Interviewer: The target is 4,4'-diaponeurosporenoate glycosyltransferase from Nocardioidaceae.

Target sequence: MSLDAAAPEVVHVVVPVHDEEQRLGRCLTAIEQAVIRLHQATGIGARITVVLDRCRDGSAAVAARHDVDTVISGAGCVGVAREAGVDRVARLARGREHDRVWVAMTDADCLVGPGWLVRQHVLASDGFALVVGRVRPDPDEIDPALARSWDDRHRDGLHVHGANLGFTLAAHRLAGGFSALDEHEDVVFVRSAIAAGCRWTNQGSRVRTSARLRGRTNGGFAGYLRDLAAAPEAG

Starting minibinder: MSLAELFNLEDILEDIFFDNKKFTKEDFKELKKILKSNPELAEIAKALEKVFEGSKNEFNPEDFEKLFEHVFKFMAKYSKKNQ

The two are predicted to dock like this:
Amino acid sequence: MSLDAAAPEVVHVVVPVHDEEQRLGRCLTAIEQAVIRLHQATGIGARITVVLDRCRDGSAAVAARHDVDTVISGAGCVGVAREAGVDRVARLARGREHDRVWVAMTDADCLVGPGWLVRQHVLASDGFALVVGRVRPDPDEIDPALARSWDDRHRDGLHVHGANLGFTLAAHRLAGGFSALDEHEDVVFVRSAIAAGCRWTNQGSRVRTSARLRGRTNGGFAGYLRDLAAAPEAG
Amino acid sequence: MSLAELFNLEDILEDIFFDNKKFTKEDFKELKKILKSNPELAEIAKALEKVFEGSKNEFNPEDFEKLFEHVFKFMAKYSKKNQ
């Protein structure tokens, strides 16, 4: 099992979805643009796997309008949904070397940039088996003062977000996969991969994420923004 | 030239594209600084000049798309050179 990536032969995008009919369409459109740019720049193709995790709204219908692979998850747990997505990738990539199969992960309420996959491909080709990308609040959804506070607090260091991860299948195996947790599963995964010796970087691109203050979990991104909004400015 | 400088260039371009679709005076200052320090980016510098001349602070989608295309192709070539 390789601690380093080799240049990817294939790229797979995994998107866990729970009741995001309002945002999933533009999420998938942004990913499709990143896939186009990856192919234009490198010749590498990418496939998109949507994991419908106990969806009760029109999310399945939205996904069906796009050329995506769909997986149903019944657990209502984002860690299980992420793992189900990677399991599907492993089946689709059967026979390939795991350090050449790249998984890029974002959430259904996020917008990736056009260079999202090209940049991960560059980093993977430089040997990074794990890319821990950054997120940024959607500037149309957040008070400018909160946006400035966010930028100040996230300039450097390791900030783990399941909404923006890239990794080889080899790194996923070495990390022991995603835990069956409904929050912090991303932190546990990244820490386990790093502890296993996977080469990693935080130099991936930024992804715009929902700034909703009432998120689905207390420890999710929305919970973090509520905590940031309540804190006095550091002096 | 470092990947960090190239990624900073991409970050600036994506912020313009994603957030406001306009080049500000500060954006051009920052971009020129990166490009001036890195002669290997001459094709990107030419593409940026075209975008600036065509837009005069306004977004021109076709020229901006070509700028991204140049940036992404250079990024892909850069990683192959350093393997």
């Amino acid at each position: 099992m390789s601690l380093d990536a080799a240049a990817p032969e294939v790229v797979h995008v995994v998107v866990p979805v729970h009741d995001e009919e309002q945002r999933l369409g533009r999420c998938l459109t942004a990913i499709e643009q990143a896939v186009i740019r990856l192919h234009q720049a490198t010749g590498i193709g990418a496939r998109i796997t949507v994991v419908l995790d106990r969806c009760r709204d029109g999310s399945a219908a939205v996904a069906a309008r796009h050329d995506v692979d769909t997986v149903i998850s019944g657990a209502g747990c984002v860690g299980v949904a992420r793992e189900a997505g990677v399991d599907r990738v492993a089946r689709l990539a059967r026979g390939r070397e795991h350090d050449r199969v790249w998984v890029a992960m974002t959430d259904a309420d996020c917008l990736v940039g056009p260079g999202w996959l090209v940049r991960q491909h560059v980093l993977a080709s430089d040997g990074f088996a794990l890319v821990v990308g950054r997120v940024r609040p959607d500037p149309d959804e957040i008070d400018p003062a909160l946006a400035r506070s966010w930028d100040d607090r996230h300039r450097d260091g390791l900030h783990v977000h399941g909404a923006n991860l890239g990794f080889t299948l080899a790194a996923h195996r070495l990390a022991g996969g995603f835990s069956a947790l409904d929050e912090h599963e991303d932190v546990v995964f990244v820490r386990s991969a790093i502890a296993a010796g996977c080469r990693w970087t935080n130099q991936g691109s930024r992804v715009r994420t929902s700034a909703r203050l009432r998120g689905r979990t207390n420890g999710g991104f929305a919970g973090y923004l509520r905590d940031l909004a309540a804190a006095p400015e550091a002096g | 030239m470092s990947l960090a400088e190239l990624f900073n260039l991409e970050d600036i371009l994506e912020d313009i594209f994603f957030d406001n679709k306009k080049f500000t005076k500060e954006d051009f200052k920052e971009l020129k600084k990166i490009l001036k320090s890195n002669p290997e980016l001459a094709e990107i510098a030419k593409a940026l000049e075209k975008v600036f001349e065509g837009s005069k602070n306004e977004f021109n989608p076709e020229d901006f798309e070509k700028l991204f295309e140049h940036v992404f192709k250079f990024m892909a070539k850069y990683s192959k050179k350093n393997q």

Designer: Nothing here has been made or tested; all structures and binding effects are predictions.

Interviewer: The first variant is Asp11→Trp/Ala76→Tyr. Binder Asp11 salt-bridges target Arg119 and touches Arg206, while Ala76 meets target Ala41. Should it bind worse than its parent, the starting design?

Designer: Yes, it is predicted to. Trp11 rests against target Arg134 and Arg206, and Tyr76 reaches Thr42 and His121. The added bulk probably cannot repay the lost salt bridge.

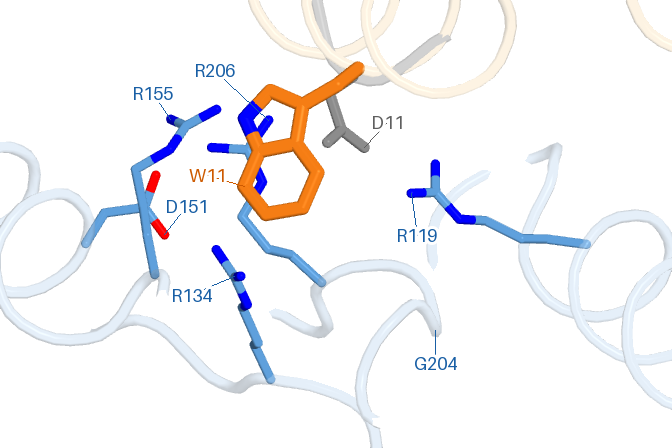
Asp11→Trp near target Arg119, Arg134 and Arg206, with the old side chain gray, the new orange and the target blue. Dashes in these pictures mark polar contacts in a single prediction; the text counts only contacts that most of the models share.

Interviewer: What's the likely effect of Phe7→Glu/Lys73→Val? Phe7 lies against target Arg119, Val122, Leu123 and Gln203; Lys73 grazes Gln40 and Ala41.

Designer: A large predicted loss. Glu7 abandons target Val122 and Leu123, while Val73 stays peripheral. I suspect a charge suits that greasy patch poorly.

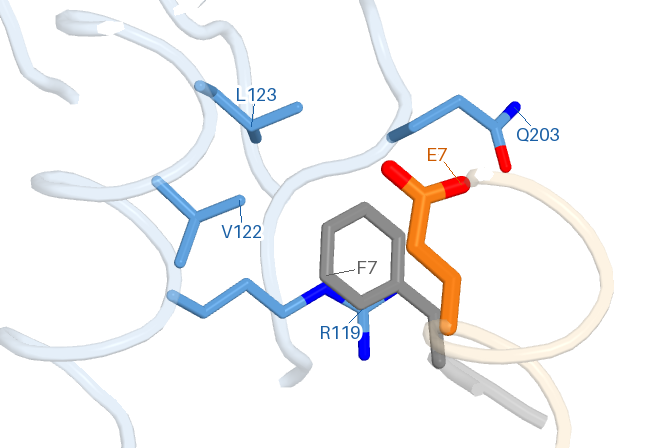
Phe7→Glu beside target Arg119, Val122, Leu123 and Gln203.

Interviewer: Could Phe7→His/Asp19→Ser/Phe72→Tyr weaken the interaction? Besides Phe7, it replaces Asp19, which pairs with target Arg136, and Phe72, which covers Arg37, Pro114, Gly115 and Val118.

Designer: Yes, it likely does. Tyr72 keeps those contacts, but Ser19 has no steady partner. His7 hydrogen-bonds to target Arg119 and Gln203 yet leaves Val122 and Leu123. Either loss could matter.

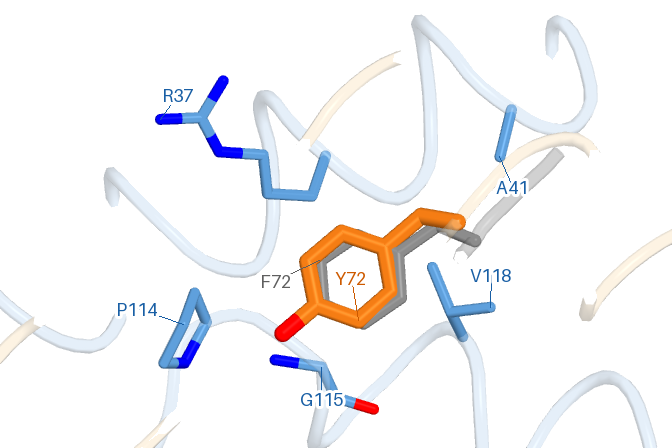
Phe72→Tyr among target Arg37, Pro114, Gly115 and Val118.

Interviewer: Phe18→Tyr/Asp19→Tyr/Phe72→Asp also changes Phe18, which touches target Leu111 and Arg208. Should it fall below the parent?

Designer: Yes, weaker binding is expected. Tyr18 shifts to target Pro114, Tyr19 trades its salt bridge for packing, and Asp72 holds only a salt bridge to Arg37. Uncovering the nonpolar surface beneath Phe72 is one plausible cost.

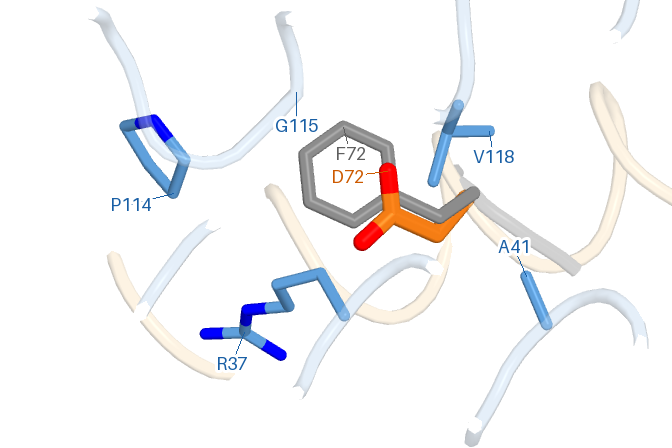
Phe72→Asp near target Arg37, Pro114 and Val118.

Interviewer: What about Asp11→Val/Phe18→Trp/Phe72→Gln, replacing the acid at target Arg119 and the rings at Leu111 and Pro114?

Designer: Likely a large loss. No reliable bound arrangement emerges, so contacts cannot tell us which mutation matters most.

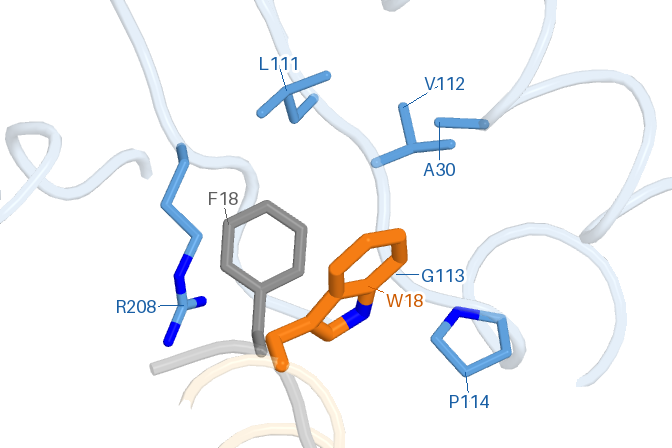
Phe18→Trp, laid onto the parent's pose, near target Leu111, Pro114 and Arg208.

Interviewer: Could Asp15→Glu/Ser79→Thr/Gln83→Glu hurt? Asp15 pairs with target Arg136, Arg206 and Arg208, Ser79 touches Val122, and Gln83 hydrogen-bonds to Ser125's backbone.

Designer: Unlikely; predicted binding stays similar. Glu15 retains target Arg136 and Arg206, Thr79 keeps Val122, and Glu83 lets go. Preserving the charge at 15 may suffice, and the terminal hydrogen bond looks dispensable.

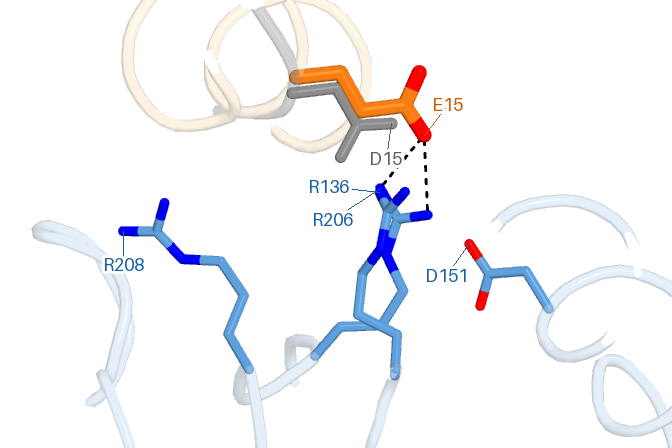
Asp15→Glu facing target Arg136, Arg206 and Arg208.

Interviewer: Should Phe18→Leu/Phe59→Asn bind worse? It changes the ring on target Leu111 and Arg208, plus a binder loop residue without steady target contact.

Designer: No, the prediction is about the same. Leu18 meets target Pro114 and hydrogen-bonds through its backbone to Arg208; Asn59 stays uninvolved. Position 18 apparently needs no ring.

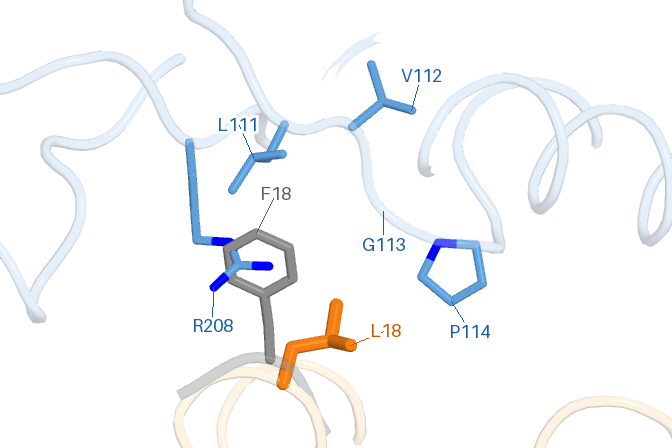
Phe18→Leu near target Leu111, Pro114 and Arg208.

Interviewer: What would Asp11→Asn/Glu69→Leu/Lys73→Glu do? Asp11 pairs with target Arg119, while Glu69 only brushes Arg37, and Lys73 brushes Gln40 and Ala41.

Designer: Likely reduce binding. Leu69 now leans on target Arg37, Glu73 loses contact, and Asn11 turns the salt bridge into a hydrogen bond. That hints that charge matters at 11, though the mutation isn't isolated.

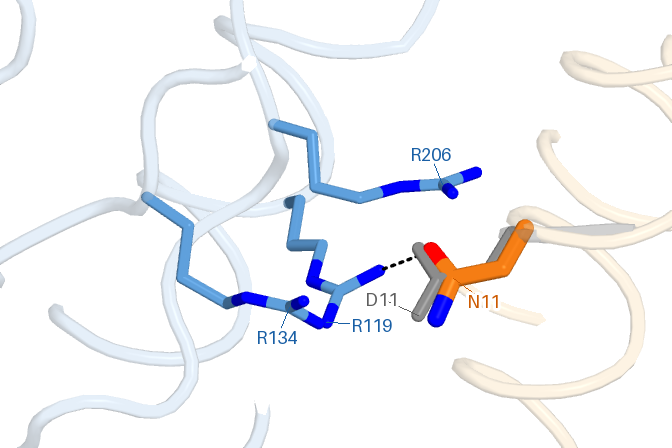
Asp11→Asn among target Arg119, Arg134 and Arg206.

Interviewer: Could Glu14→Trp/Ser79→His weaken things? Glu14 lies along target Gly113 and Pro114 and hydrogen-bonds to Gly115's backbone; Ser79 touches Val122.

Designer: Yes, a loss is predicted. Trp14 spreads over the target loop but forfeits that hydrogen bond, and His79 leaves Val122 for Ser125 and Asp126. Both may be too bulky for the original fit.

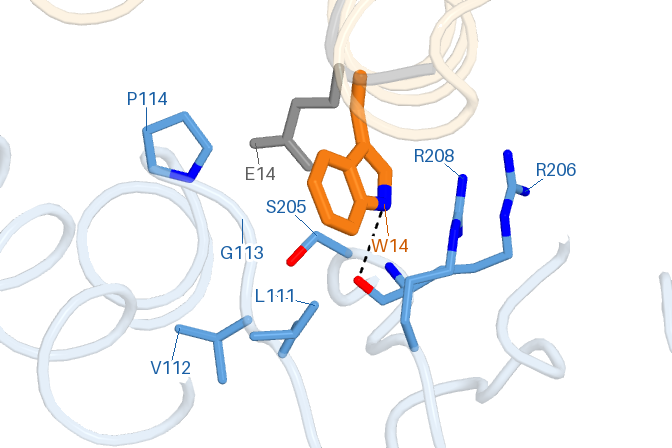
Glu14→Trp beside target Val112, Gly113, Pro114 and Arg208.

Interviewer: Should Phe18→Ala/Met75→Pro/Gln83→Asn trail the parent? Alongside the contacts with target Leu111 and Ser125, it changes Met75, which lies on Val118, Arg119 and Val122.

Designer: Yes, by a wide predicted margin, with no trustworthy placement on the target. Proline may disrupt the binder's fourth helix, and alanine offers little packing surface.

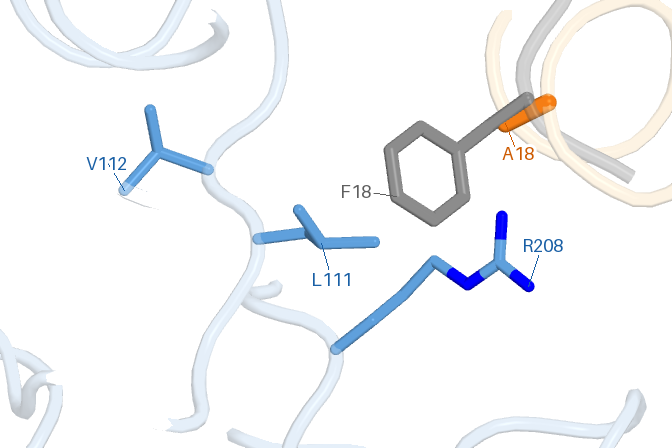
Phe18→Ala near target Leu111, Val112 and Arg208.

Interviewer: What's expected from Glu65→Lys/Phe72→Glu? Both original residues touch target Arg37, Glu65 through a salt bridge.

Designer: A large loss. Glu72 pairs with target Arg37 but leaves Pro114, Gly115 and Val118, while Lys65 hardly reaches Arg37. Lost packing and like-charge repulsion may compound each other.

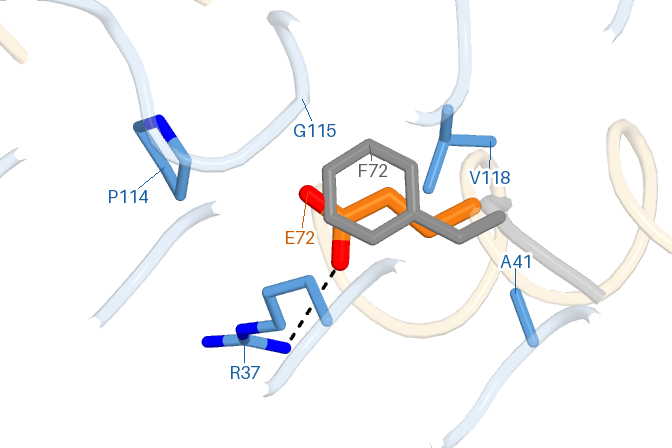
Phe72→Glu near target Arg37, Pro114 and Val118.

Interviewer: Could Asp11→Glu/Asp15→Phe/Phe18→Pro weaken the interaction? All three originally contact the target's arginines.

Designer: Yes, likely severely, and the modelled complex is too uncertain to read. Removing the acid at 15 and putting proline into the first helix are both plausible causes.

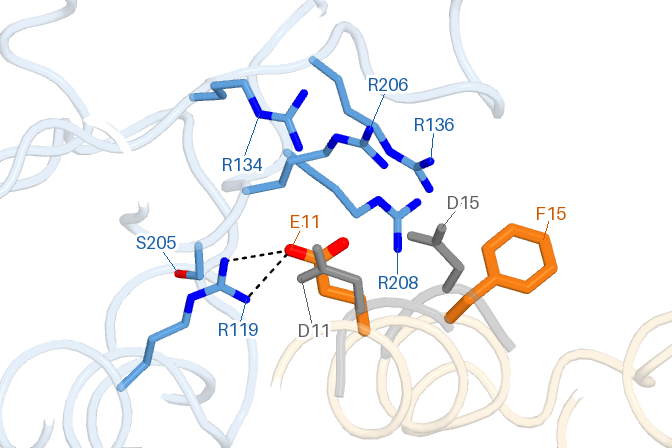
Asp11→Glu/Asp15→Phe facing target Arg119, Arg136, Arg206 and Arg208.

Interviewer: Should Phe18→Leu/Ala76→Val bind worse? Phe18 touches target Leu111 and Arg208, and Ala76 touches Ala41.

Designer: No, it is predicted to bind better and becomes the parent. Leu18 keeps target Arg208, and Val76 covers both Ala41 and Thr42. Since the earlier Leu18 variant is neutral, valine's modest extra bulk is the likelier contributor. Tyrosine there may have been too much.

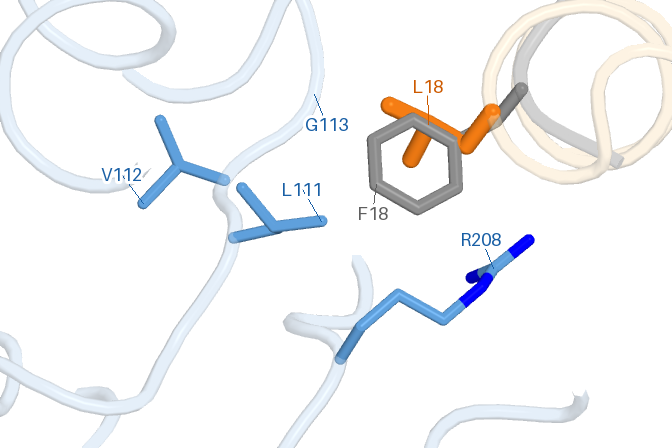
Phe18→Leu beside target Leu111, Gly113 and Arg208.

Interviewer: What's the likely effect of adding Glu10→Gln/Phe17→Tyr/Ser79→Val? Glu10 salt-bridges target Arg119, Phe17 rests on Pro114, and Ser79 now only skims Val122.

Designer: A predicted gain, so all three carry forward. Gln10 hydrogen-bonds to target Arg119 and Gly115's backbone, Tyr17 keeps Pro114, and Val79 settles against Val122. Glutamine's ability to donate a hydrogen bond and valine's nonpolar fit could both help; I cannot separate them.

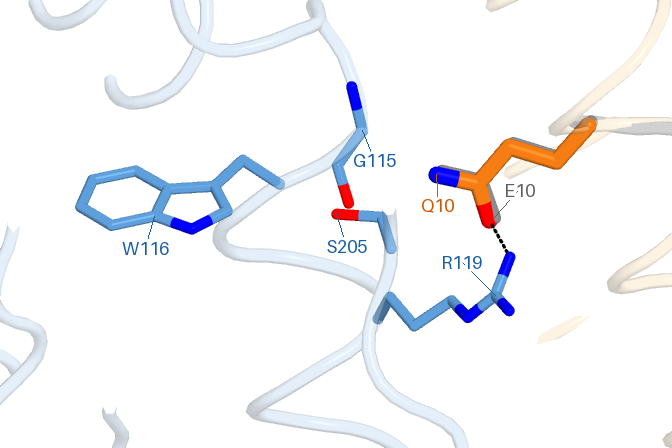
Glu10→Gln near target Gly115, Trp116 and Arg119.

Interviewer: Could Leu3→Phe/Asn82→Arg weaken this parent? Leu3 touches target Val122, and Asn82 has no steady partner.

Designer: Unlikely; computed binding is similar, so the parent stays. Phe3 extends to target Asp126, and Arg82 salt-bridges it. These edge contacts may be too exposed to add much.

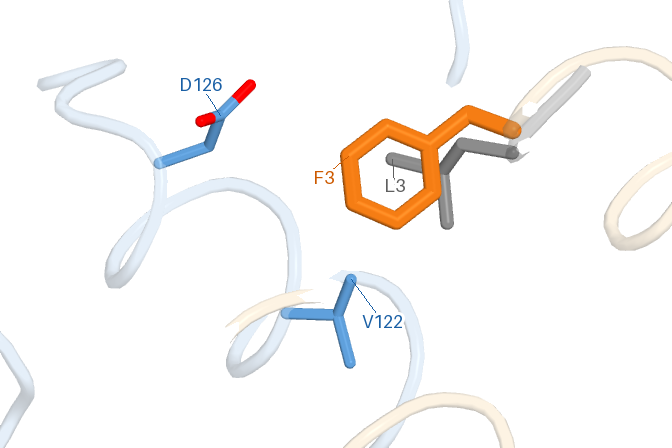
Leu3→Phe beside target Val122 and Asp126.

Interviewer: Should Leu3→Phe/Phe72→Glu bind worse, replacing the leucine on target Val122 and the ring over Pro114?

Designer: Yes, that is the prediction. Phe3 again reaches target Asp126. Glu72 pairs with Arg37 and touches Val118 but loses Pro114 and Gly115. Since Phe3 appears tolerated, Glu72 is the probable cause: a salt bridge seems a poor substitute for that packing.

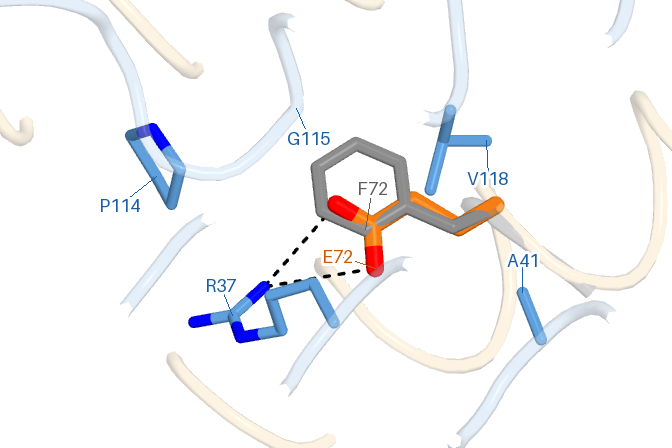
Phe72→Glu among target Arg37, Pro114, Gly115 and Val118.

Interviewer: Which design comes out best overall?

Designer: The one carrying Glu10→Gln/Phe17→Tyr/Phe18→Leu/Ala76→Val/Ser79→Val, with a confidently modelled interface and better predicted binding than the start.

Its sequence: MSLAELFNLQDILEDIYLDNKKFTKEDFKELKKILKSNPELAEIAKALEKVFEGSKNEFNPEDFEKLFEHVFKFMVKYVKKNQ

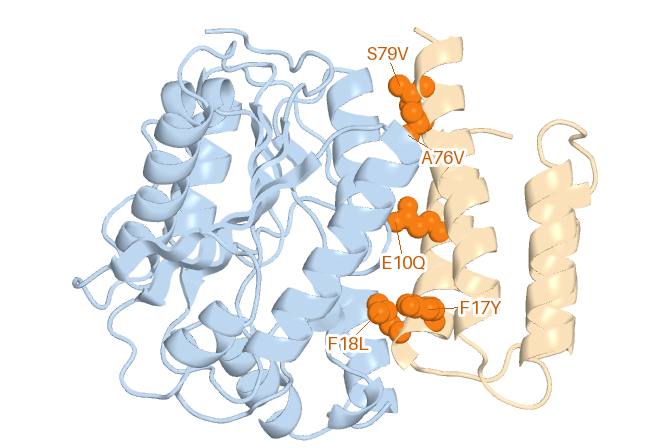
The final complex, with the target pale blue, the binder pale orange and changed side chains as orange spheres.

Interviewer: What does this target want from a binder?

Designer: The predictions favor nonpolar packing alongside well-placed acids, mostly inferred from combined mutations. Keep binder Phe7 on target Val122 and Leu123, and Phe72 and Met75 on the surface running from Pro114 to Val122. Keep Asp11 and an acid at 15 facing the target's arginines, and Glu14 bonding to Gly115's backbone.

They also favor valines at binder positions 76 and 79, against target Ala41, Thr42 and Val122, with glutamine at 10, an aromatic at 17 and leucine at 18. Avoid polar replacements for Phe7 or Phe72, prolines within the binding helices, and bulky rings at 11, 14, 76 or 79.